# Shaping a minibinder against a DUF6841 protein

Our target is a DUF6841 domain-containing protein from Actinomycetes: MAVDSASVSRWFDDYVEVFAAAVRGERPVSELLDCYAVPLTLTTDEGAVSLSTRDQLAAVIGGQVDGLRAQRYHHTTLSTAEVTVLNGSSALYRGSFVRHDVDGAELGRVAVTYLLVDGPGSARIAVLASHGN

Our starting design is a minibinder of 78 residues: SSELDEELKKELEKKVDEILEIGFLPGQEGRELLRKEILRAIKEEPFEDALRFAKVVFSLIAPSNEEFKKKVKEILKR

Co-folded model of the target and the binder:
């Protein structure tokens, strides 16, 4: 993948759709897991950790999928997005998202900054930072 | 001491089980997989690192469920 703003934006549009389809059971969760690097670094107000194996990735990302299914999640809409290309192999993507349930009700809002890294085979998210706007 | 660290880890394991029993995660397989990986972190890491791992993981699996987040905070704080 060429690491430019248009390609990065398209990659994340596809990622949002893969995520929603995986939660709805329309795609295997393994396709969602393939969007992330191993190791994956997660940063939050609670701290920072690395998921160092695919088993850890599956447990945590799968847990989020299960949690959203329990809330009757249907899809995510993007409020804003900013892409900052860092170099030929990496970019920051800052998105503000709104999650919706099957009835169209808003489940919640989240801001996330991702580090997308182009590597062997495909680009993957290496860092996921959850934050406020 | 290593005795204090092991006592704190034993307490953390009980808290993790209490959180998983809240019923937020409907699938038993998903709960068991998550439990396994958190318990692995507890076994393999110093107490403070294992606690951080649990806090981060539980904050991510229910990002839009404020009731669950509140319960997790209360349980882990005790």
């Amino acid at each position: 993948m060429a690491v430019d703003s248009a390609s990065v934006s398209r990659w994340f549009d596809d990622y949002v759709e893969v995520f929603a389809a995986a939660v709805r059971g329309e795609r295997p969760v393994s396709e969602l897991l393939d969007c992330y690097a191993v190791p994956l670094t997660l940063t939050t107000d609670e701290g920072a950790v690395s998921l160092s194996t695919r088993d850890q990735l599956a447990a945590v990302i799968g847990g989020q999928v299960d949690g959203l299914r329990a809330q009757r999640y249907h899809h995510t809409t993007l409020s804003t997005a900013e892409v900052t290309v860092l170099n030929g192999s990496s970019a920051l993507y800052r998105g503000s998202f709104v999650r919706h349930d099957v009835d169209g009700a808003e489940l919640g809002r989240v801001a996330v900054t991702y580090l997308l890294v182009d590597g062997p085979g495909s680009a993957r998210i290496a860092v996921l930072a959850s934050h406020g706007n | 001491s290593s005795e204090l660290d092991e006592e704190l880890k034993k307490e953390l394991e009980k808290k993790v089980d209490e959180i998983l029993e809240i019923g937020f995660l409907p699938g038993q397989e998903g709960r068991e997989l998550l439990r396994k990986e958190i318990l692995r972190a507890i076994k393999e890491e110093p107490f403070e690192d294992a606690l951080r791992f649990a806090k981060v993981v539980f904050s991510l699996i229910a990002p839009s469920n404020e009731e669950f987040k509140k319960k997790v905070k209360e349980i882990l704080k005790r």

Let's look at the site. The target offers a helix that includes Ala59, Val60, Gly63 and Gly67, beside strands carrying Leu42, Val49 and Leu51, with Arg99 farther along. The binder covers this surface with its second and third helices and neighboring loops.

Every structure and every change in binding I describe is computed by a model, with nothing measured. Each step mutates the best design so far, which I call the template.

## The third helix and its surroundings

Step 1 is Ser59Gly, in the binder's third helix, where the serine grazes target Thr44 and Glu46. What this mutation produces is essentially unaltered predicted binding, so the template stays. Glycine makes no steady contact, while the backbone of binder Ser64 gains a hydrogen bond to target Gln71. The serine side chain seems to contribute little in this setting.

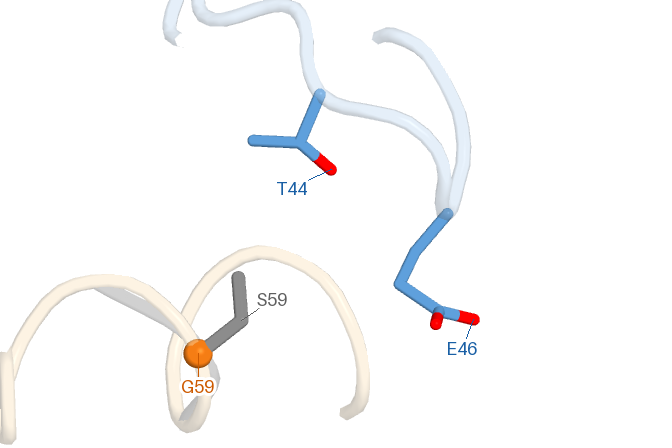
Ser59Gly beside target Thr44 and Glu46, with the old side chain gray, the new one orange and target residues blue. Throughout, dashed lines are the polar contacts of just the one model drawn; the text goes by what most predictions agree on, which may be fewer bonds.

Step 2 combines Ile19Val in the first helix with Lys69Arg in the fourth. Neither original residue has a steady contact with the target. Grafting the pair onto the template improves its predicted grip, and both are carried forward. Arg69 brushes target Asn133, and target Arg99 trades packing against binder Pro63 for a hydrogen bond with binder Ser64. The benefit may be indirect, and we cannot assign it to either mutation.

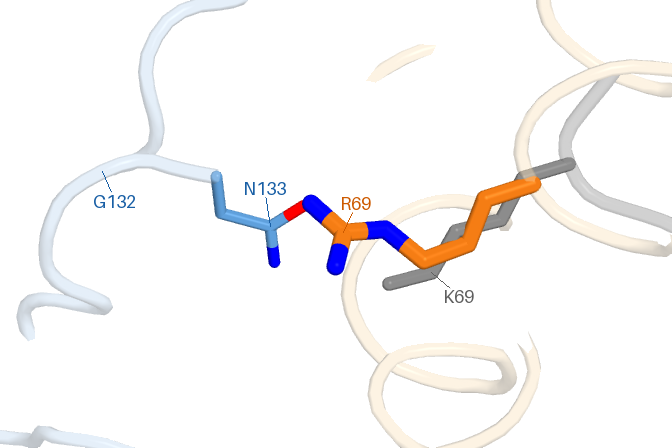
Lys69Arg near target Gly132 and Asn133.

Step 3 is Arg52Lys, at a third-helix position that rests against target Gly47. Predicted target engagement is comparable to the template's, so arginine stays. Lysine contacts both Gly47 and Val49 on the target, but hydrogen bonds disappear between the binder's Leu60 backbone and target Gln64, and between binder Ser64 and target Arg99. Either long, positive side chain appears acceptable.

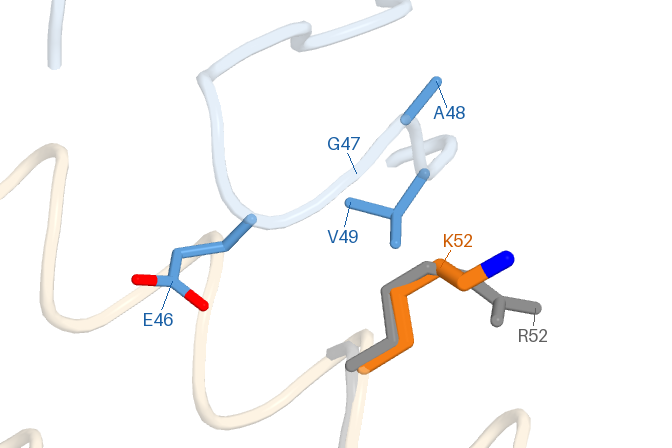
Arg52Lys with target Glu46, Gly47, Ala48 and Val49.

## Across the two contact helices and nearby loops

Step 4 brings Leu34Glu and Glu37His into the second helix. The leucine lies against target Ala59 and Val60; the glutamate touches target Gln56, Ala59 and the like-charged Asp55. The computed verdict on binding is much worse, and the pair is dropped. Glu34 now contacts target Gly63 instead, while His37 keeps Asp55 and Ala59 but loses Gln56. A charge replacing leucine on a nonpolar patch is a plausible cause, although the histidine may share the blame.

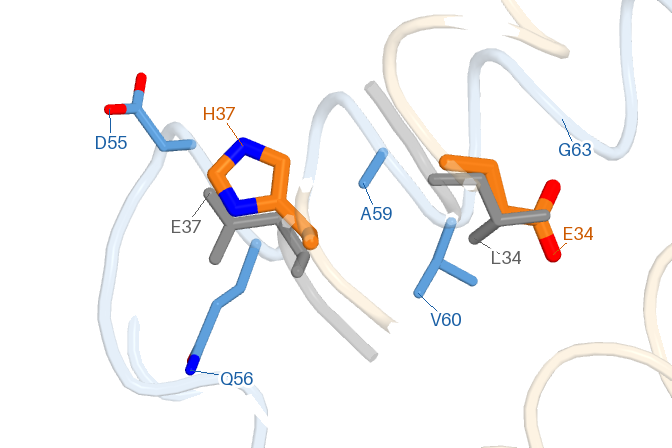
Leu34Glu and Glu37His facing target Asp55, Gln56, Ala59, Val60 and Gly63.

Step 5 is Ser64Glu, in the loop after the third helix, where serine hydrogen-bonds to target Arg99. Applied to the template, it is predicted to be roughly neutral for binding, and it is not kept. Yet glutamate forms a salt bridge with Arg99, lies against target Gly108 and Val110, and hydrogen-bonds to the backbone of target Arg109. Perhaps the cost of stripping water from a charge, together with loss of the binder's Leu60 backbone bond to target Gln64, cancels those gains.

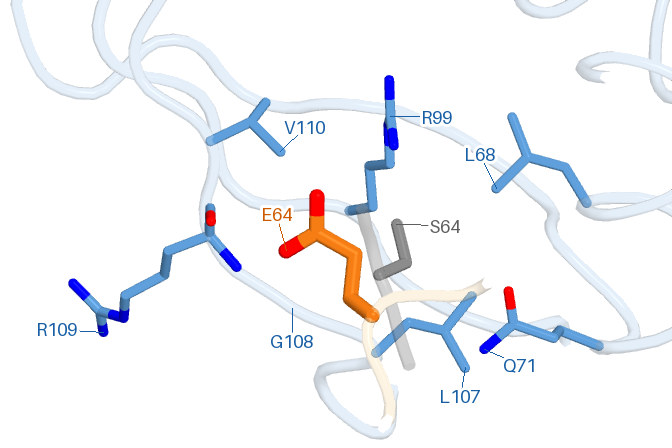
Ser64Glu among target Arg99, Gly108, Arg109 and Val110.

Step 6 changes the next loop residue with Asn65Gln; the asparagine only skims target Gln71. Carrying this mutation, the binder is expected to attach about as firmly, so the template stands. Glutamine skims the same residue, and the hydrogen bonds from binder Leu60 and Ser64 drop out. A longer amide apparently finds nothing more to hold.

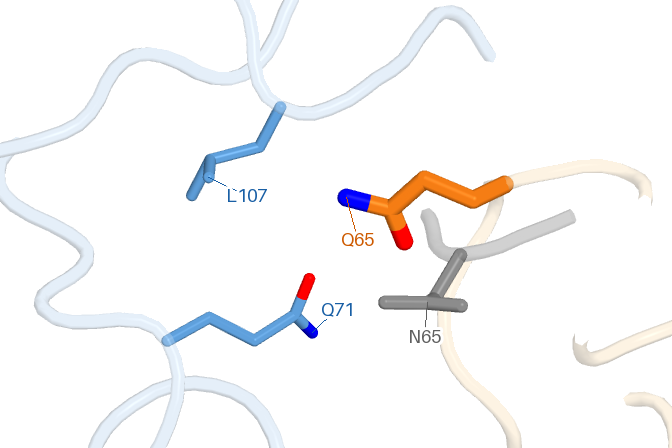
Asn65Gln near target Gln71 and Leu107.

Step 7 is Val57Glu, in the third helix, where valine sits against target Val60. What this produces is far weaker predicted binding, and valine stays. The model cannot place the binder reliably, so I have no new contacts to describe. The likely problem is a carboxylate forced into a hydrophobic contact with nothing to balance its charge.

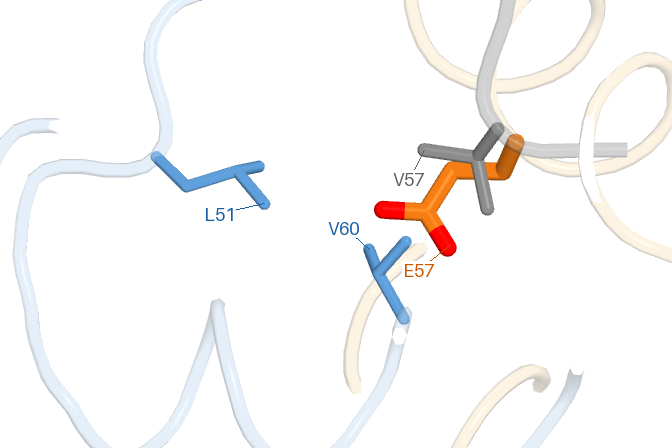
Val57Glu with target Leu51 and Val60.

Step 8 is Phe24Thr, in the loop before the second helix. The ring lightly touches target Asp66, Gly67 and Ala70. Grafting threonine onto the template loosens its predicted grip, so we keep phenylalanine. Threonine retains only glancing contacts with Gly67 and Ala70, and binder Ser64 loses its bond to target Arg99. A short, branched side chain probably covers this part of the target helix less well than a ring.

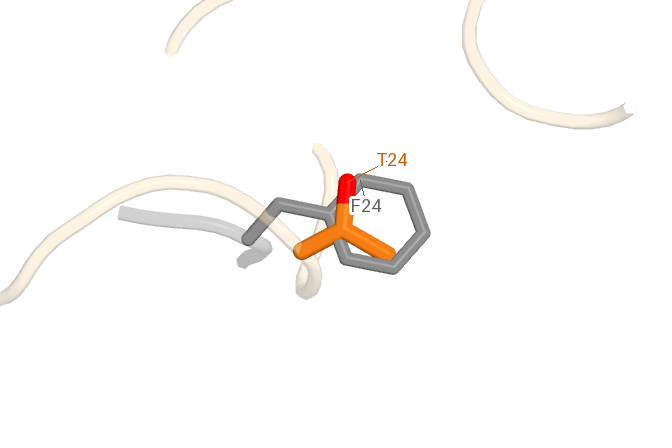
Phe24Thr, with no target residue near enough to be drawn.

Step 9 is Val56Phe. This third-helix valine nestles among target Leu42, Glu46, Gly47 and Val49. Predicted target engagement falls far below the template's, and the mutation is discarded. No dependable bound arrangement emerges. Since both side chains are hydrophobic, I suspect size: a space that accommodates valine may have no room for a benzene ring.

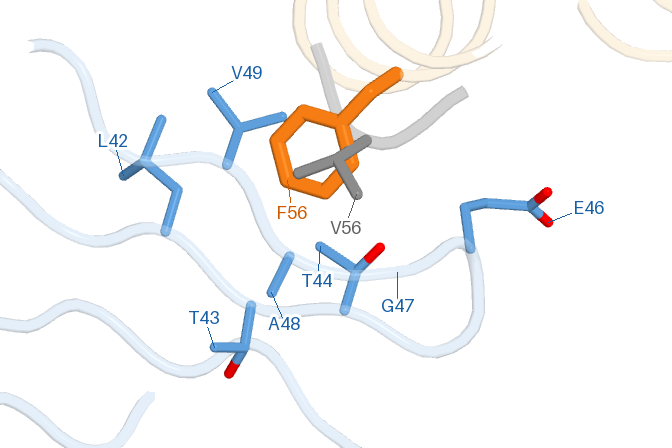
Val56Phe among target Leu42, Thr44, Glu46, Gly47 and Val49.

## The second helix and its neighbors

Step 10 is Ala41Arg, in the second helix, where alanine makes no steady contact with the target. The computed verdict is improved binding, and this becomes the template. Arginine hydrogen-bonds to target Gln56 and to the backbone of target Ser50. Elsewhere, binder Phe24 settles against target Gly63 and Asp66, and binder Glu37 is no longer close to the like-charged target Asp55. The longer side chain seems to span a gap that alanine cannot, perhaps also adjusting how the binder sits.

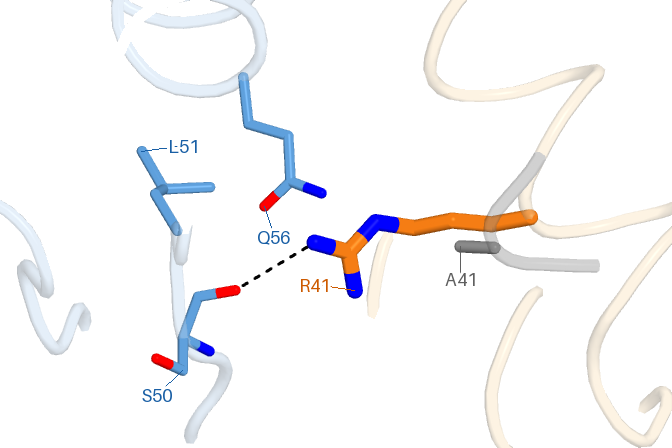
Ala41Arg with target Ser50, Leu51 and Gln56.

Step 11 pairs Arg31Val with Leu34Val in the same helix. The arginine's backbone hydrogen-bonds to target Asp66, and the leucine covers target Ala59, Val60 and Gly63. Applied to the template, the pair disfavors predicted binding and is set aside. Val31 preserves the backbone bond and leans on Asp66, but Val34 hardly reaches the leucine's partners, and binder Phe24 and Glu37 lose packing. As in step 4, removing Leu34 looks costly, though neither step isolates it.

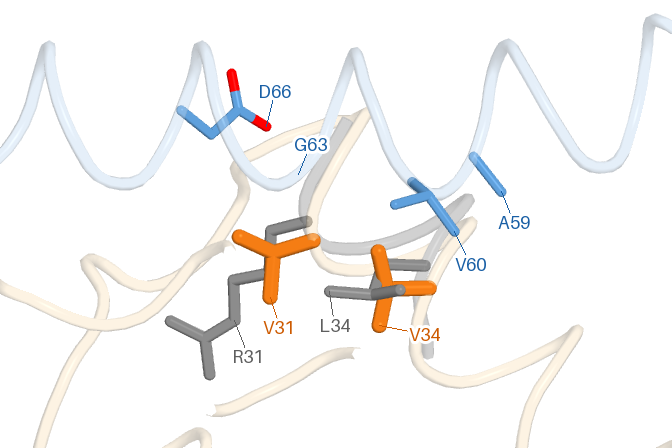
Arg31Val and Leu34Val along target Ala59, Val60, Gly63 and Asp66.

Step 12 is Phe24Tyr, at the loop position whose ring now lies across target Gly63, Asp66 and Gly67. With tyrosine, the binder is expected to attach with about equal firmness, so phenylalanine remains. Tyrosine preserves that packing and adds a hydrogen bond to the Gly63 backbone. The shared ring is probably what matters, since glycines leave an open surface that suits a flat side chain.

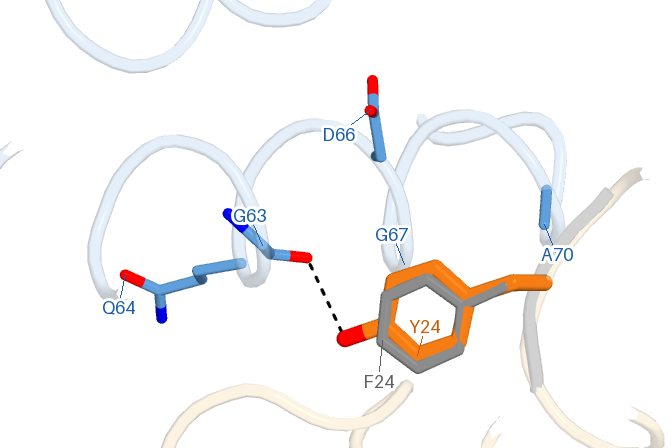
Phe24Tyr beside target Gly63, Gln64, Asp66, Gly67 and Ala70.

## The target's strands

Step 13 combines Arg40Val in the second helix with Phe53Arg in the third. Arg40 grazes target Gln56, while Phe53 rests on target Val49 and Leu51. What the pair produces is much weaker predicted binding, and neither is kept. Val40 has no steady contact. Arg53 holds on to Val49 and hydrogen-bonds to the backbone of target Ser50, but loses Leu51, and binder Phe24 and Leu25 lose packing too. A polar bond may be poor compensation for hydrophobic cover, though we cannot separate the two mutations.

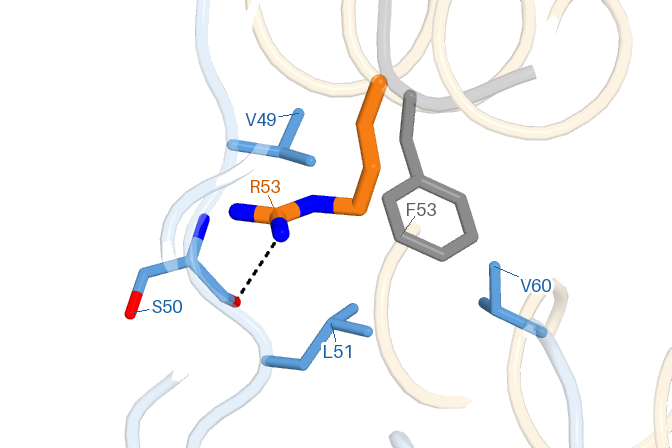
Phe53Arg with target Val49, Ser50, Leu51 and Val60.

Step 14 is Pro63Ser, at the end of the third helix, where proline now has no steady target contact. Grafting serine onto the template strengthens its modelled grip, and we carry it forward. Serine only brushes target Arg99, Arg109, Val110 and Ser130. Binder Ser64 gains a hydrogen bond to Arg99, while binder Leu60 slips off target Thr44. Removing proline's rigid ring may let the adjoining loop settle against the target.

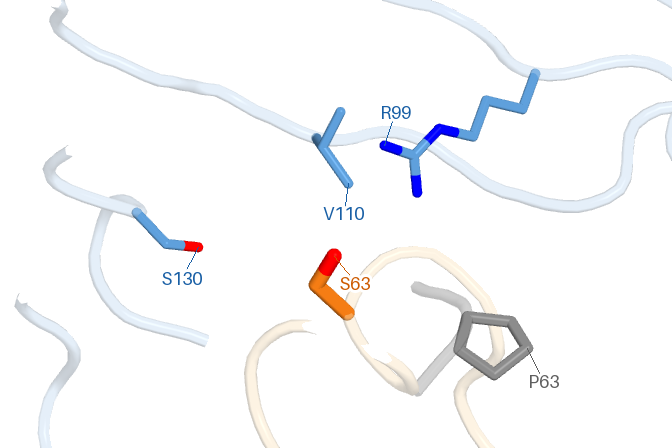
Pro63Ser near target Arg99, Val110 and Ser130, with the old binder laid onto the new pose.

## The target's helix and the rim of the site

Step 15 puts Leu33Tyr and Arg40His into the second helix. The leucine contacts target Ala59, and the arginine just reaches target Gln56. Predicted target engagement is greatly reduced, so the template stands. Tyr33 hydrogen-bonds to target Asp55 and lies against target Ala58 and Ala59, while His40 makes no steady contact. Meanwhile, binder Phe24 loses its packing on the target helix. The bulkier tyrosine may shift the binder, although the histidine could also contribute.

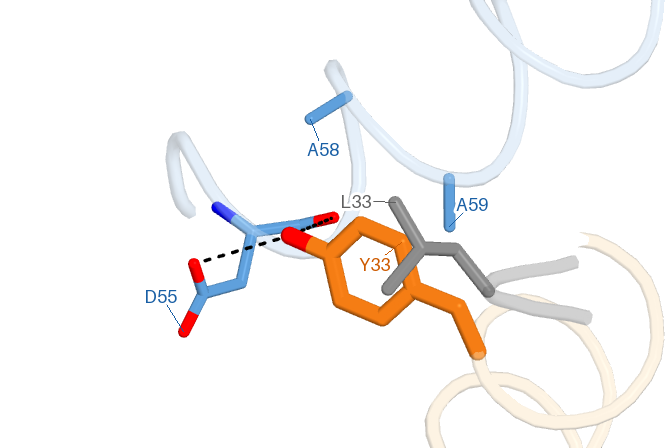
Leu33Tyr beside target Asp55, Ala58 and Ala59.

Step 16 is Phe24Arg, replacing the loop's ring over target Gly63, Asp66 and Gly67. The computed verdict is far worse binding, and phenylalanine stays. Arginine merely grazes target Ala70. Binder Leu34 and Glu37 lose some packing, and the backbone hydrogen bond between binder Ser64 and target Gly108 disappears. Taken with threonine and tyrosine, this suggests that the position needs an aromatic face, which length alone cannot replace.

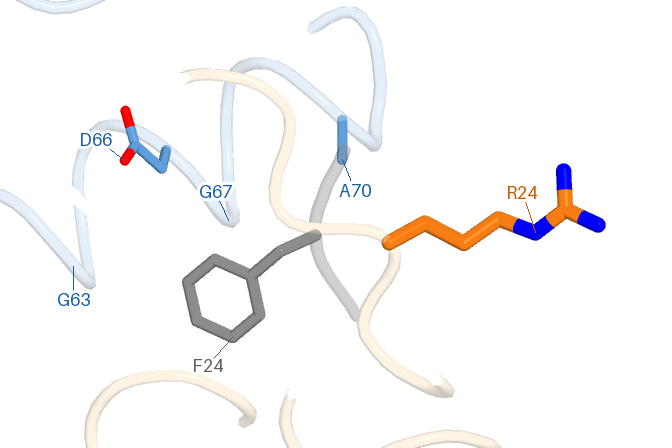
Phe24Arg with target Gly63, Asp66, Gly67 and Ala70.

Step 17 is Arg41Met, at the second-helix arginine that hydrogen-bonds to the target's Gln56 and Ser50 backbone. Applied to the template, it is about neutral for predicted binding, so arginine remains. Methionine only brushes Gln56, and some contacts elsewhere are lost, but binder Glu37 now hydrogen-bonds to Gln56 and binder Arg52 to the backbone of target Ala48. Arginine's particular bonds therefore look replaceable; a long side chain may be enough when neighbors compensate.

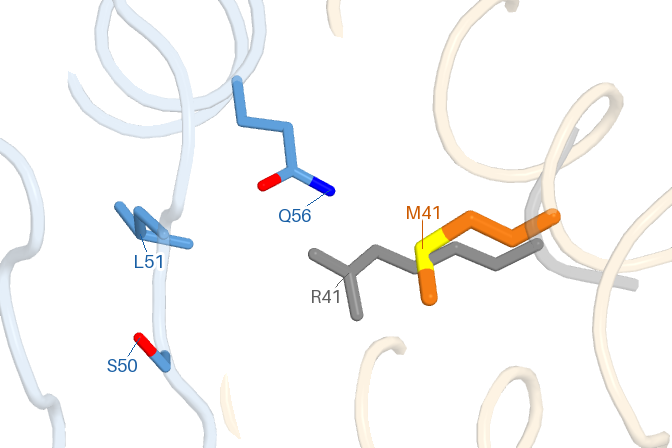
Arg41Met with target Ser50, Leu51 and Gln56.

Step 18 is Arg69Gln, in the fourth helix, where arginine lightly touches target Asn133. Carrying glutamine, the binder is expected to attach about as firmly, and the template is unchanged. Glutamine has no steady target contact, which suggests that touching Asn133 is not what explains the gain in step 2.

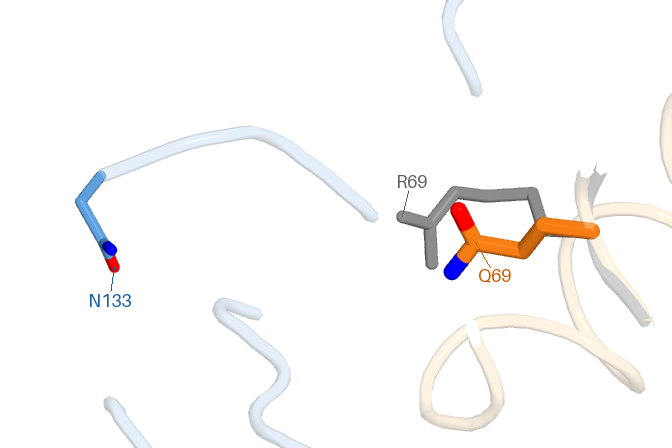
Arg69Gln near target Asn133.

## The interface as a whole

The best design is the template from step 14, carrying Ile19Val, Ala41Arg, Pro63Ser and Lys69Arg: SSELDEELKKELEKKVDEVLEIGFLPGQEGRELLRKEILRRIKEEPFEDALRFAKVVFSLIASSNEEFRKKVKEILKR

Its predicted binding is far better than the starting design's, and its interface is modelled with confidence.

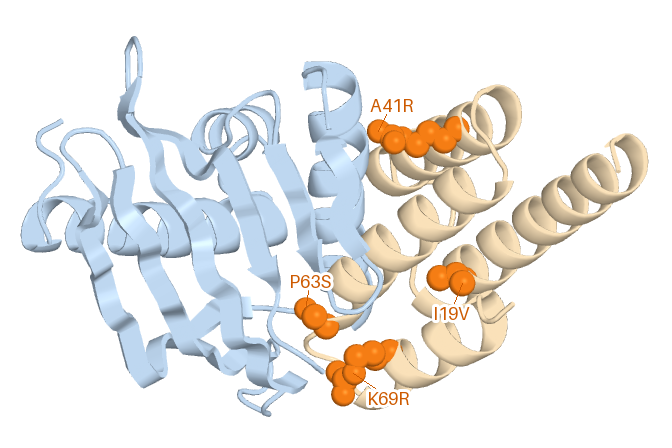
The whole final complex, with the target pale blue, the binder pale orange and side chains that differ from the start as orange spheres.

So what does this target want? The predictions favor a hydrophobic center with compact side chains: binder Val56 against the target's strands, and binder Val57 against target Val60. They favor an aromatic ring, phenylalanine or tyrosine, at binder position 24, over target Gly63 and Gly67. They also support keeping binder Leu33, Leu34 and Phe53, although that evidence comes from paired mutations.

Around this center, the predictions favor a long side chain at binder position 41, either arginine or methionine, and serine over proline at 63. Binder positions 52, 59, 64, 65 and 69 tolerate the alternatives tried.

What the predictions warn against is charge in the hydrophobic center, a bulky ring at binder position 56, and loss of the ring at 24. Extra hydrogen bonds or a salt bridge do not by themselves promise better predicted binding, least of all when they come at the expense of nonpolar packing.